Interviewer: The target is a bacterial heavy-metal-associated domain-containing protein: MTVDIKSKSIMCSGCAQTITKALMGVIGVKSVSVDVPKKTVTVDFDERTTSELVLRTVMIGAGYPPDA

The starting nanobody, numbered sequentially along its chain, is: QVQLQESGGGLVQAGGSLRLSCAASGHTSDILSMGWFRQAPGKEREFVGAIHFFLDFPSYADSVKDRFTISRDNAKNTVYLEMNNLKPEDTAVYYCAAKVYYALTSSILDFNYYWGQGTQVTVSS

Structure prediction before any mutation:
């Protein structure tokens, strides 16, 4: 399952690396891609193992709260 | 390399409790998360719960939410699964898993899973 999560806090490639490491640390996440200009994170994950709610919570904890 | 060792499994009556432990050794500084999966005979392995190490954030499968709790000790290399109000359908081999981060280069990142050998939990009615 794939979701896009936007965060206006995404401003540079360093942000992308931090977000990628945090989200890839979630058991069930398969891949993470960050589009810095669009401030969008794309996550491919196993929906039987994790959820968008977990992914959004991890982004908050990493310092990149999703937009509403 | 990371090695995982589960312990604490056994036979328990329905409504009872058990606490499983998973001790990690080796290159444990690269562990991003640890968690638990289980496999009953004739079924696929299913997710039980996990804890994200940097955020200290646990998550659970819906089937065990409110009955199971994941925690870490201060050593940060041991994860516990406290199982309460156990049901016969919780009978399975429980496997510990760790998701580990490797930076092969500044541009190439790799993520691997490590697994324990499993511990049997049997819940009788």
């Amino acid at each position: 399952m794939t979701v896009d999560i936007k965060s206006k806090s995404i401003m540079c490639s360093g942000c992308a690396q931090t977000i990628t490491k945090a989200l890839m640390g979630v058991i069930g996440v398969k891949s993470v891609s960050v589009d810095v200009p669009k401030k969008t994170v794309t996550v491919d994950f196993d929906e039987r193992t994790t959820s968008e709610l977990v992914l959004r919570t991890v982004m908050i904890g990493a310092g990149y709260p999703p937009d509403a | 390399q990371v090695q995982l060792q589960e312990s604490g499994g056994g036979l328990v009556q329905a409504g009872g409790s058990l606490r499983l432990s998973c001790a990690a050794s080796g290159h444990t500084s690269d562990i991003l998360s640890m968690g638990w999966f289980r496999q009953a005979p004739g079924k696929e392995r299913e997710f039980v719960g996990a804890i994200h190490f940097f955020l200290d954030f646990p998550s659970y499968a819906d089937s065990v939410k409110d009955r199971f709790t994941i925690s870490r000790d201060n050593a940060k290399n041991t994860v516990y699964l406290e199982m309460n109000n156990l049901k016969p359908e919780d009978t399975a081999v429980y496997y510990c898993a760790a998701k580990v981060y490797y930076a092969l280069t500044s541009s190439i990142l790799d993520f691997n899973y490590y697994w324990g050998q499993g511990t049997q939990v049997t819940v009788s009615s």

Where do they meet?

Designer: Around the target's Val26 to Val29 loop and two helices, one bearing Lys21 to Gly25, the other Val54 to Ala62. Each edit's effect is inferred from structure prediction, so structures and outcomes alike are computed, not measured.

Interviewer: Is binding preserved with His52Phe and Phe57Ile, in CDR2?

Designer: No, it's predicted to fall. Phe52 reaches the target's Val58 but cannot make histidine's hydrogen bond to the Ala22 backbone. The smaller Ile57 keeps target Thr57 and Val58 but loses Val54. Either could matter.

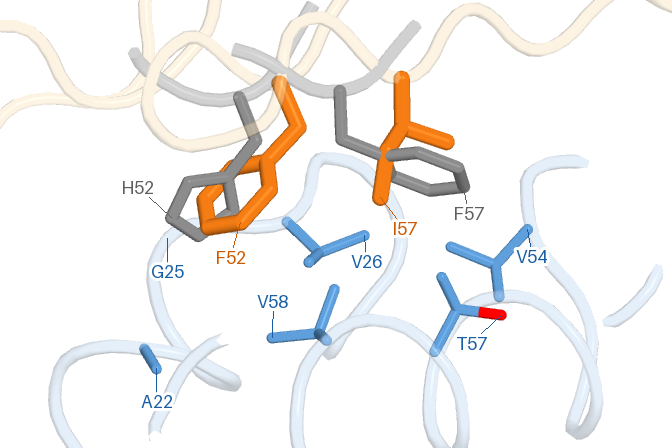
His52Phe and Phe57Ile near target Ala22 and Val58, with old side chains gray, new ones orange and target residues blue. Dashes in these pictures mark polar contacts in a single prediction; a bond that most other predictions lack is treated as absent in the text.

Interviewer: Where does the mutant with Leu32Asn in CDR1, plus Lys99Arg and Phe111Tyr in CDR3, stand?

Designer: Behind the current lead, still the starting design, in the prediction. Lys99 donates hydrogen bonds to the target backbone at Met24, Val26 and Val29, and this arginine misses Val26. Asn32 loses target Lys21, while Tyr111 stays on Met24.

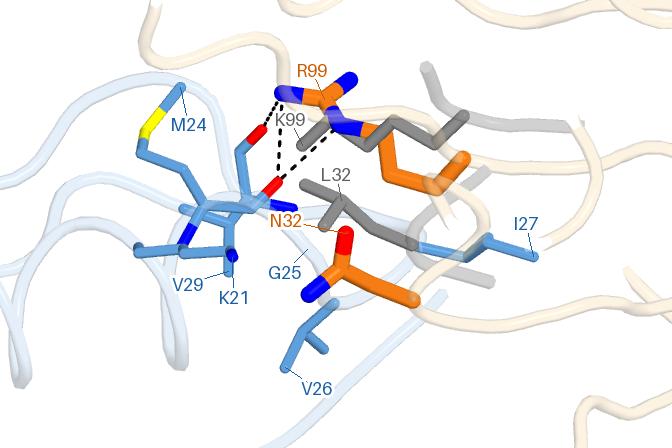
Lys99Arg and Leu32Asn beside target Lys21, Met24, Val26 and Val29.

Interviewer: What is the expected effect of Met34Val in CDR1 with Leu55Phe in CDR2?

Designer: Essentially none, so neither is kept. Position 34 only grazes the target's Ile27 either way. Phe55 adds target Ala62 to leucine's contacts with Val58 and Gly61, without evident benefit.

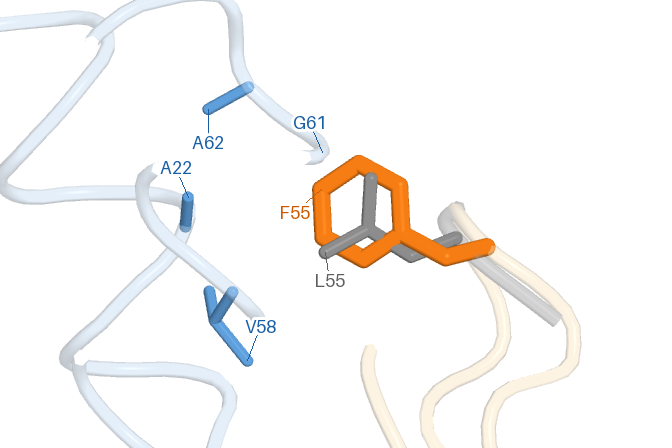
Leu55Phe against target Val58, Gly61 and Ala62.

Interviewer: Should I expect Ser33Lys in CDR1, Leu55Gly and Phe111Leu to change binding?

Designer: Yes, much for the worse, and the model cannot place the binder reliably. Ser33 normally hydrogen-bonds to the target's Gly25 backbone beside Ile27, where lysine may not fit. The other edits remove hydrophobic bulk.

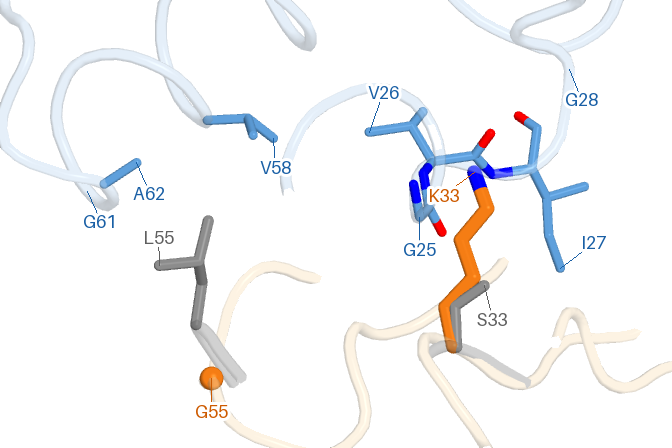
Ser33Lys and Leu55Gly laid onto the earlier pose, near target Gly25, Ile27 and Val58.

Interviewer: Weaker or stronger with Lys99Trp and Tyr113Val, in CDR3?

Designer: Far weaker, by prediction, with no dependable pose. Tryptophan probably cannot reproduce lysine's bonds to the target loop, and valine lacks the hydroxyl that lets Tyr113 bond to the target's Gly28 backbone.

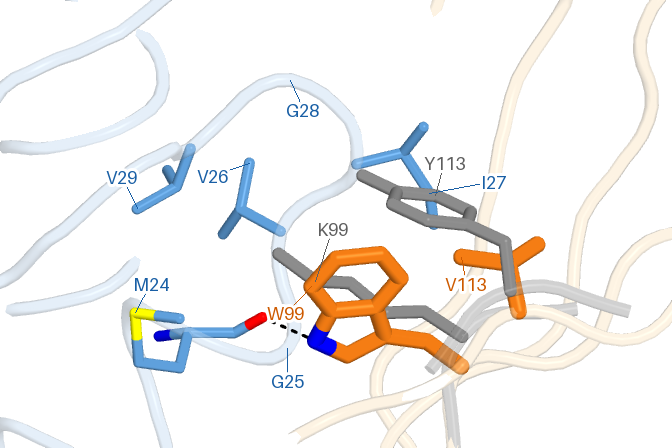
Lys99Trp and Tyr113Val with target Met24 through Val29.

Interviewer: Does binding survive Leu32Ile and Ser33Thr?

Designer: It's predicted to drop sharply. Both keep their contacts, including the bond to target Gly25, and only the binder's Leu55 slips off target Gly61. That hardly explains the drop, though branching near the backbone might strain CDR1.

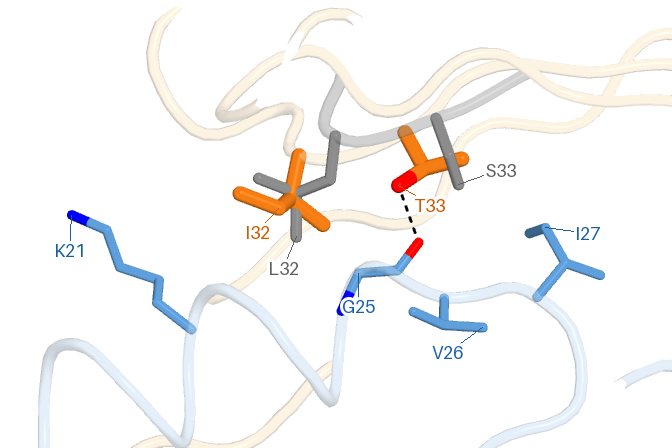
Ser33Thr and Leu32Ile beside target Lys21, Gly25 and Ile27.

Interviewer: Where do Ser33Lys, Leu55Pro and Ser59Asn leave us?

Designer: Far behind the current lead, with no settled pose predicted. Lysine again replaces the small serine, and proline may bend CDR2 away from the target's Val58 and Gly61. Ser59, also in CDR2, only brushes target Val54 in the current lead.

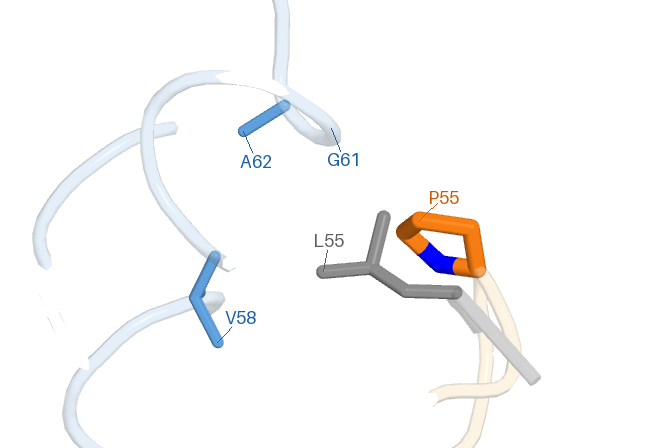
Leu55Pro laid onto the earlier pose, by target Val58, Gly61 and Ala62.

Interviewer: What should Leu32Thr and Gly35Tyr in CDR1, with Ala97Met in CDR3, do?

Designer: They're expected to diminish binding greatly, and the pose is uncertain. Gly35 and Ala97 lie at the edge of the target's Ile27, so larger side chains may fill the space it needs. Threonine also offers target Lys21 less hydrophobic surface than leucine.

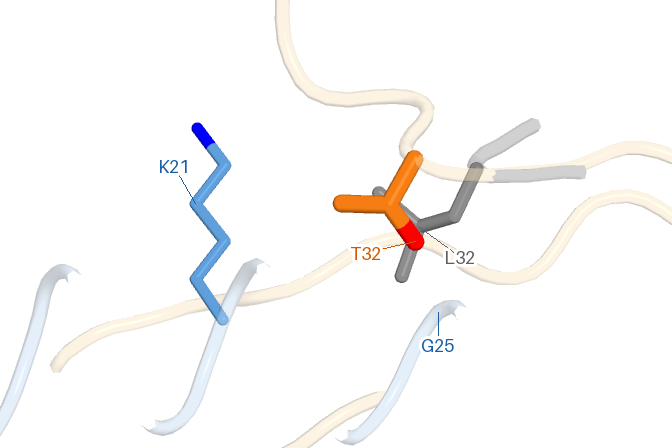
Leu32Thr near target Lys21 and Gly25.

Interviewer: Would Ser33Ile and Gly35His leave binding intact?

Designer: No, the prediction is much worse. His35 bonds to the target's Ile27 backbone, but Ile33 loses the bond to Gly25. The binder shifts, and its Phe47 and Ala50 leave Ile27, again suggesting crowding.

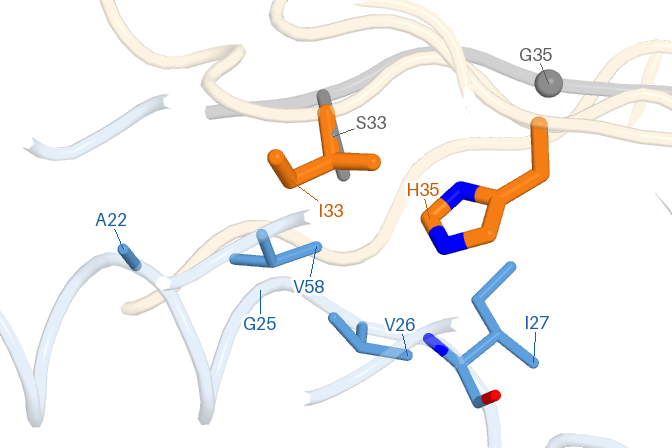
Ser33Ile and Gly35His near target Gly25 and Ile27, with the old binder laid onto the new pose.

Interviewer: Weaker or stronger with His52Thr, Leu55Arg and Lys99Leu?

Designer: Predicted much weaker, without a trustworthy pose. Leucine's side chain cannot hydrogen-bond to the target loop, threonine may fall short of target Ala22, and arginine brings charge to a hydrophobic patch. Their effects can't be separated.

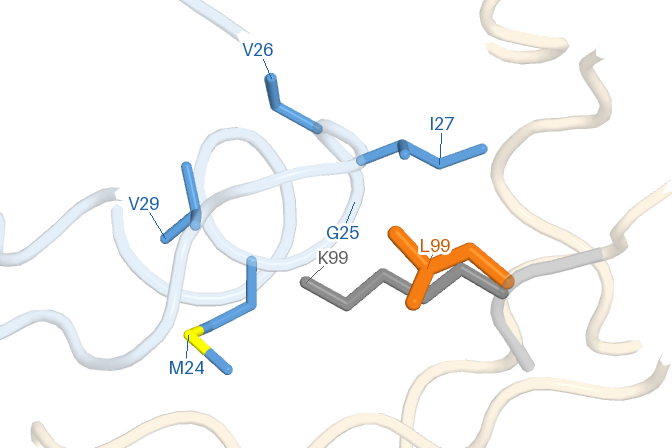
Lys99Leu laid onto the earlier pose, facing target Met24, Val26 and Val29.

Interviewer: Is binding preserved with Leu32Ala and Phe57Ile?

Designer: Preserved and improved, the model predicts, so this becomes the current lead. Ala32 keeps target Gly25 and gives up Lys21, which the binder's Leu109 now meets. Ile57 holds target Thr57 and Val58 but not Val54. The contacts don't explain the gain, although Phe57Ile's earlier loss now casts suspicion on its partner, His52Phe.

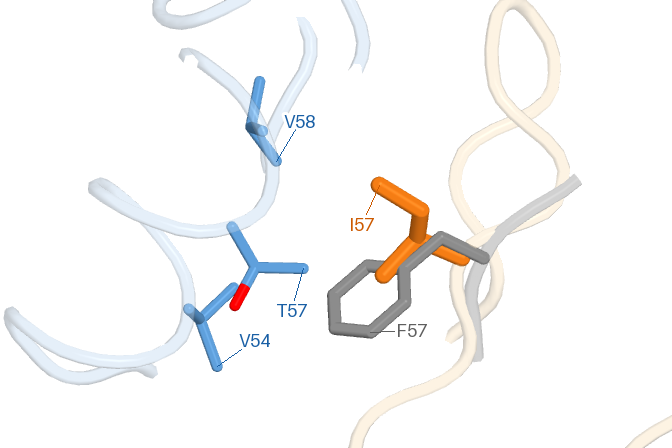
Phe57Ile beside target Val54, Thr57 and Val58.

Interviewer: Where does adding His52Phe and Phe111Tyr put the design?

Designer: Behind the current lead, as modelled. Tyr111 gains a bond to the target's Lys21 backbone, but Phe52 forfeits the one to Ala22, and the binder's Leu55 leaves target Val58.

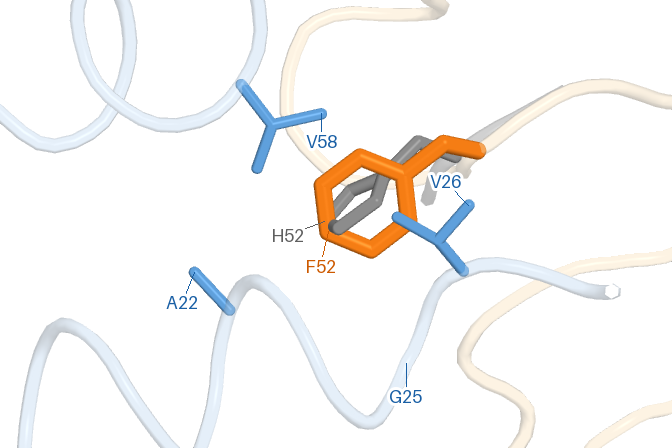
His52Phe near target Ala22, Gly25, Val26 and Val58.

Interviewer: What is the expected effect of Leu55Phe with Phe111Tyr?

Designer: Diminished binding. Tyr111 again bonds to target Lys21, while Phe55 trades target Val58 for Ala62. An extra hydrogen bond need not pay off, since polar groups must shed water to form it.

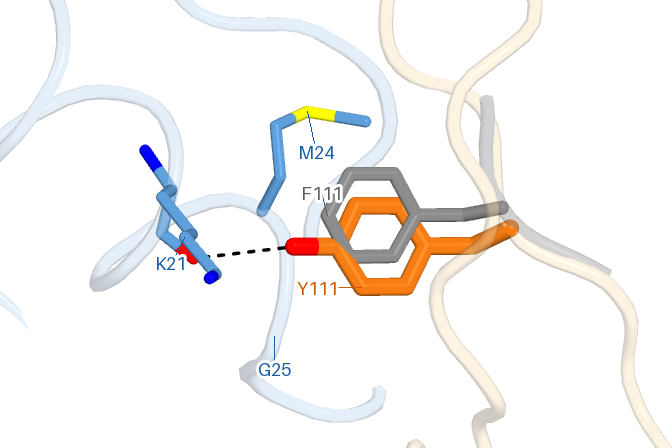
Phe111Tyr beside target Lys21, Met24 and Gly25.

Interviewer: Should I expect a change from Ser33Trp, Leu55Trp and, in CDR3, Tyr101Gln?

Designer: A large predicted change for the worse, with no convincing pose. Tryptophan may be too big at either site, especially serine's. Glutamine also removes the ring that lies along the target's Lys21 and hydrogen-bonds to it.

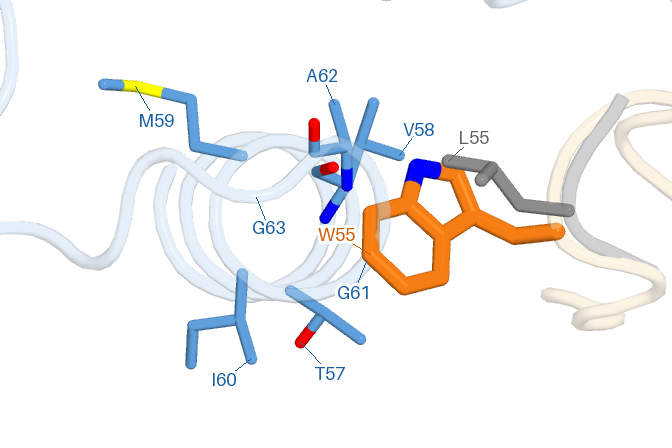
Leu55Trp laid onto the earlier pose, by target Thr57 through Gly63.

Interviewer: Weaker or stronger with Ser33Gly, Lys99Arg and Phe111Tyr?

Designer: Weaker, the model says. Glycine loses the bond to target Gly25, so smallness alone seems insufficient at 33. Arg99 bonds only to target Val29, and Tyr111 simply rests on Met24.

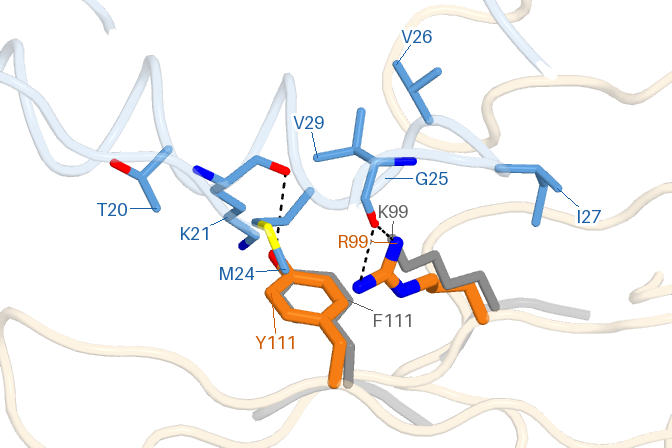
Lys99Arg and Phe111Tyr near target Met24, Val26 and Val29.

Interviewer: Is binding preserved with Lys99Arg, Tyr101Leu and Leu109Ser, all in CDR3?

Designer: Yes, and predicted to improve, making this the current lead. Arg99 now bonds to the target backbone at Met24, Val26 and Val29. Leu101 contacts target Met24 and Gly25 instead of Lys21, Ser109 withdraws from Lys21, and the binder's Phe47 regains target Ile27. The changed neighbours may help arginine settle, but no edit can take sole credit.

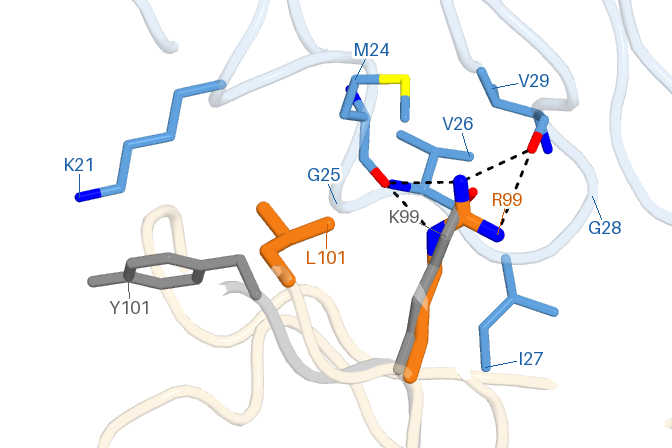
Lys99Arg and Tyr101Leu against target Lys21 and Met24 through Val29.

Interviewer: Where do His52Phe and Phe111Tyr stand on this background?

Designer: Far behind the current lead, by prediction. The bond to target Ala22 goes again. Phe111 lies against target Met24 and Lys30, whereas Tyr111 finds no lasting contact, and the binder's Phe47 loses target Ile27.

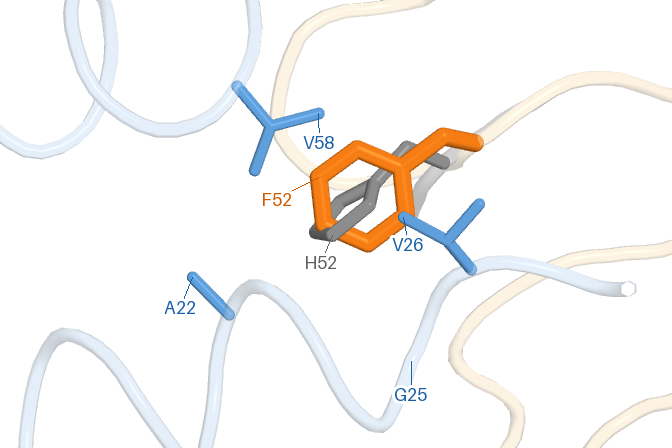
His52Phe among target Ala22, Gly25, Val26 and Val58.

Interviewer: What should His52Phe, Leu55Phe and Phe111Tyr do together?

Designer: They're expected to diminish binding greatly. Phe52 lacks the bond to target Ala22, Phe55 leaves target Val58, and Tyr111 leaves target Lys30. The salt bridge from framework Glu44 to the target's Arg48 also disappears.

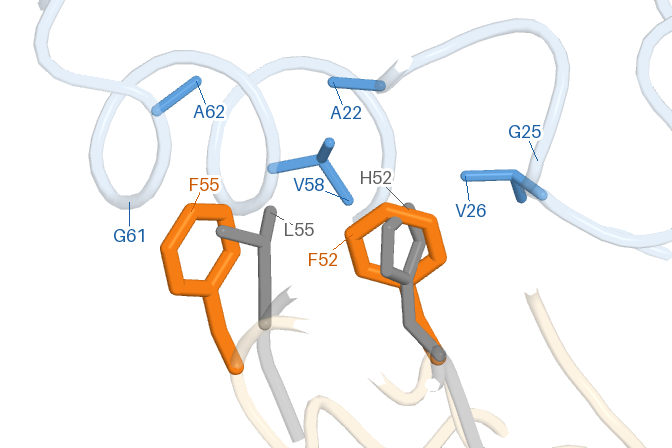
His52Phe and Leu55Phe near target Ala22, Val58, Gly61 and Ala62.

Interviewer: Would His52Phe, Thr105Arg and Phe111Tyr leave binding intact?

Designer: No, it's predicted to be far worse. Position 105, in CDR3, stays clear of the target with either residue. The other two again lose the Ala22 bond and the Lys30 contact on the target, making them the likelier cause.

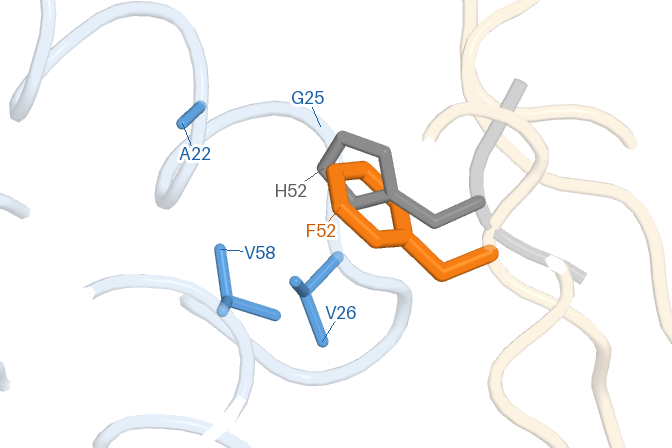
His52Phe facing target Ala22, Gly25, Val26 and Val58.

Interviewer: Which design comes out best?

Designer: The one carrying Leu32Ala, Phe57Ile, Lys99Arg, Tyr101Leu and Leu109Ser, which has a confidently modelled interface and is predicted to bind far better than the start: QVQLQESGGGLVQAGGSLRLSCAASGHTSDIASMGWFRQAPGKEREFVGAIHFFLDIPSYADSVKDRFTISRDNAKNTVYLEMNNLKPEDTAVYYCAARVLYALTSSISDFNYYWGQGTQVTVSS

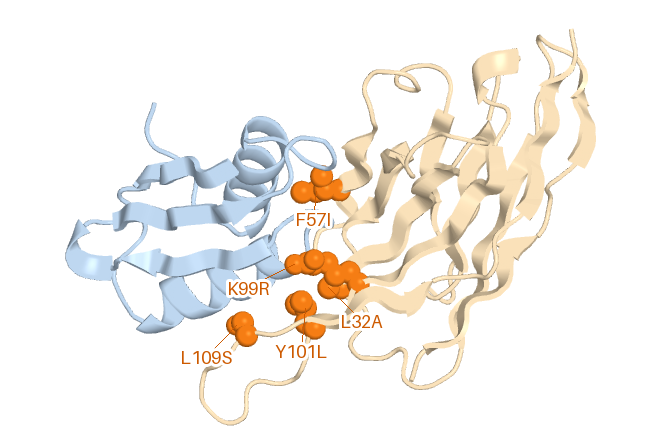
The final complex, with the target pale blue, the binder pale orange and side chains that differ from the start as orange spheres.

Interviewer: What does this target want from a binder?

Designer: The predictions favor hydrogen bonds to its exposed backbone: binder Ser33 to Gly25, His52 to Ala22, Tyr113 to Gly28, and a long, positively charged residue at 99 to Met24, Val26 and Val29. Arginine there comes out ahead only alongside Leu101 and Ser109.

They also favor hydrophobic cover. The binder's Phe37, Phe47, Ala50 and Tyr113 surround target Ile27, with small residues at 35 and 97 leaving it room. Binder Leu55 and Ile57 cover target Val58, and Leu101 and Phe111 cover Met24. Alanine suffices at 32.

They argue against replacing Ser33, enlarging Gly35, losing the hydrogen-bond donors at 52 or 99, and putting tyrosine at 111. Every such mutant falls behind, though each carries other edits too, so these warnings remain inferences.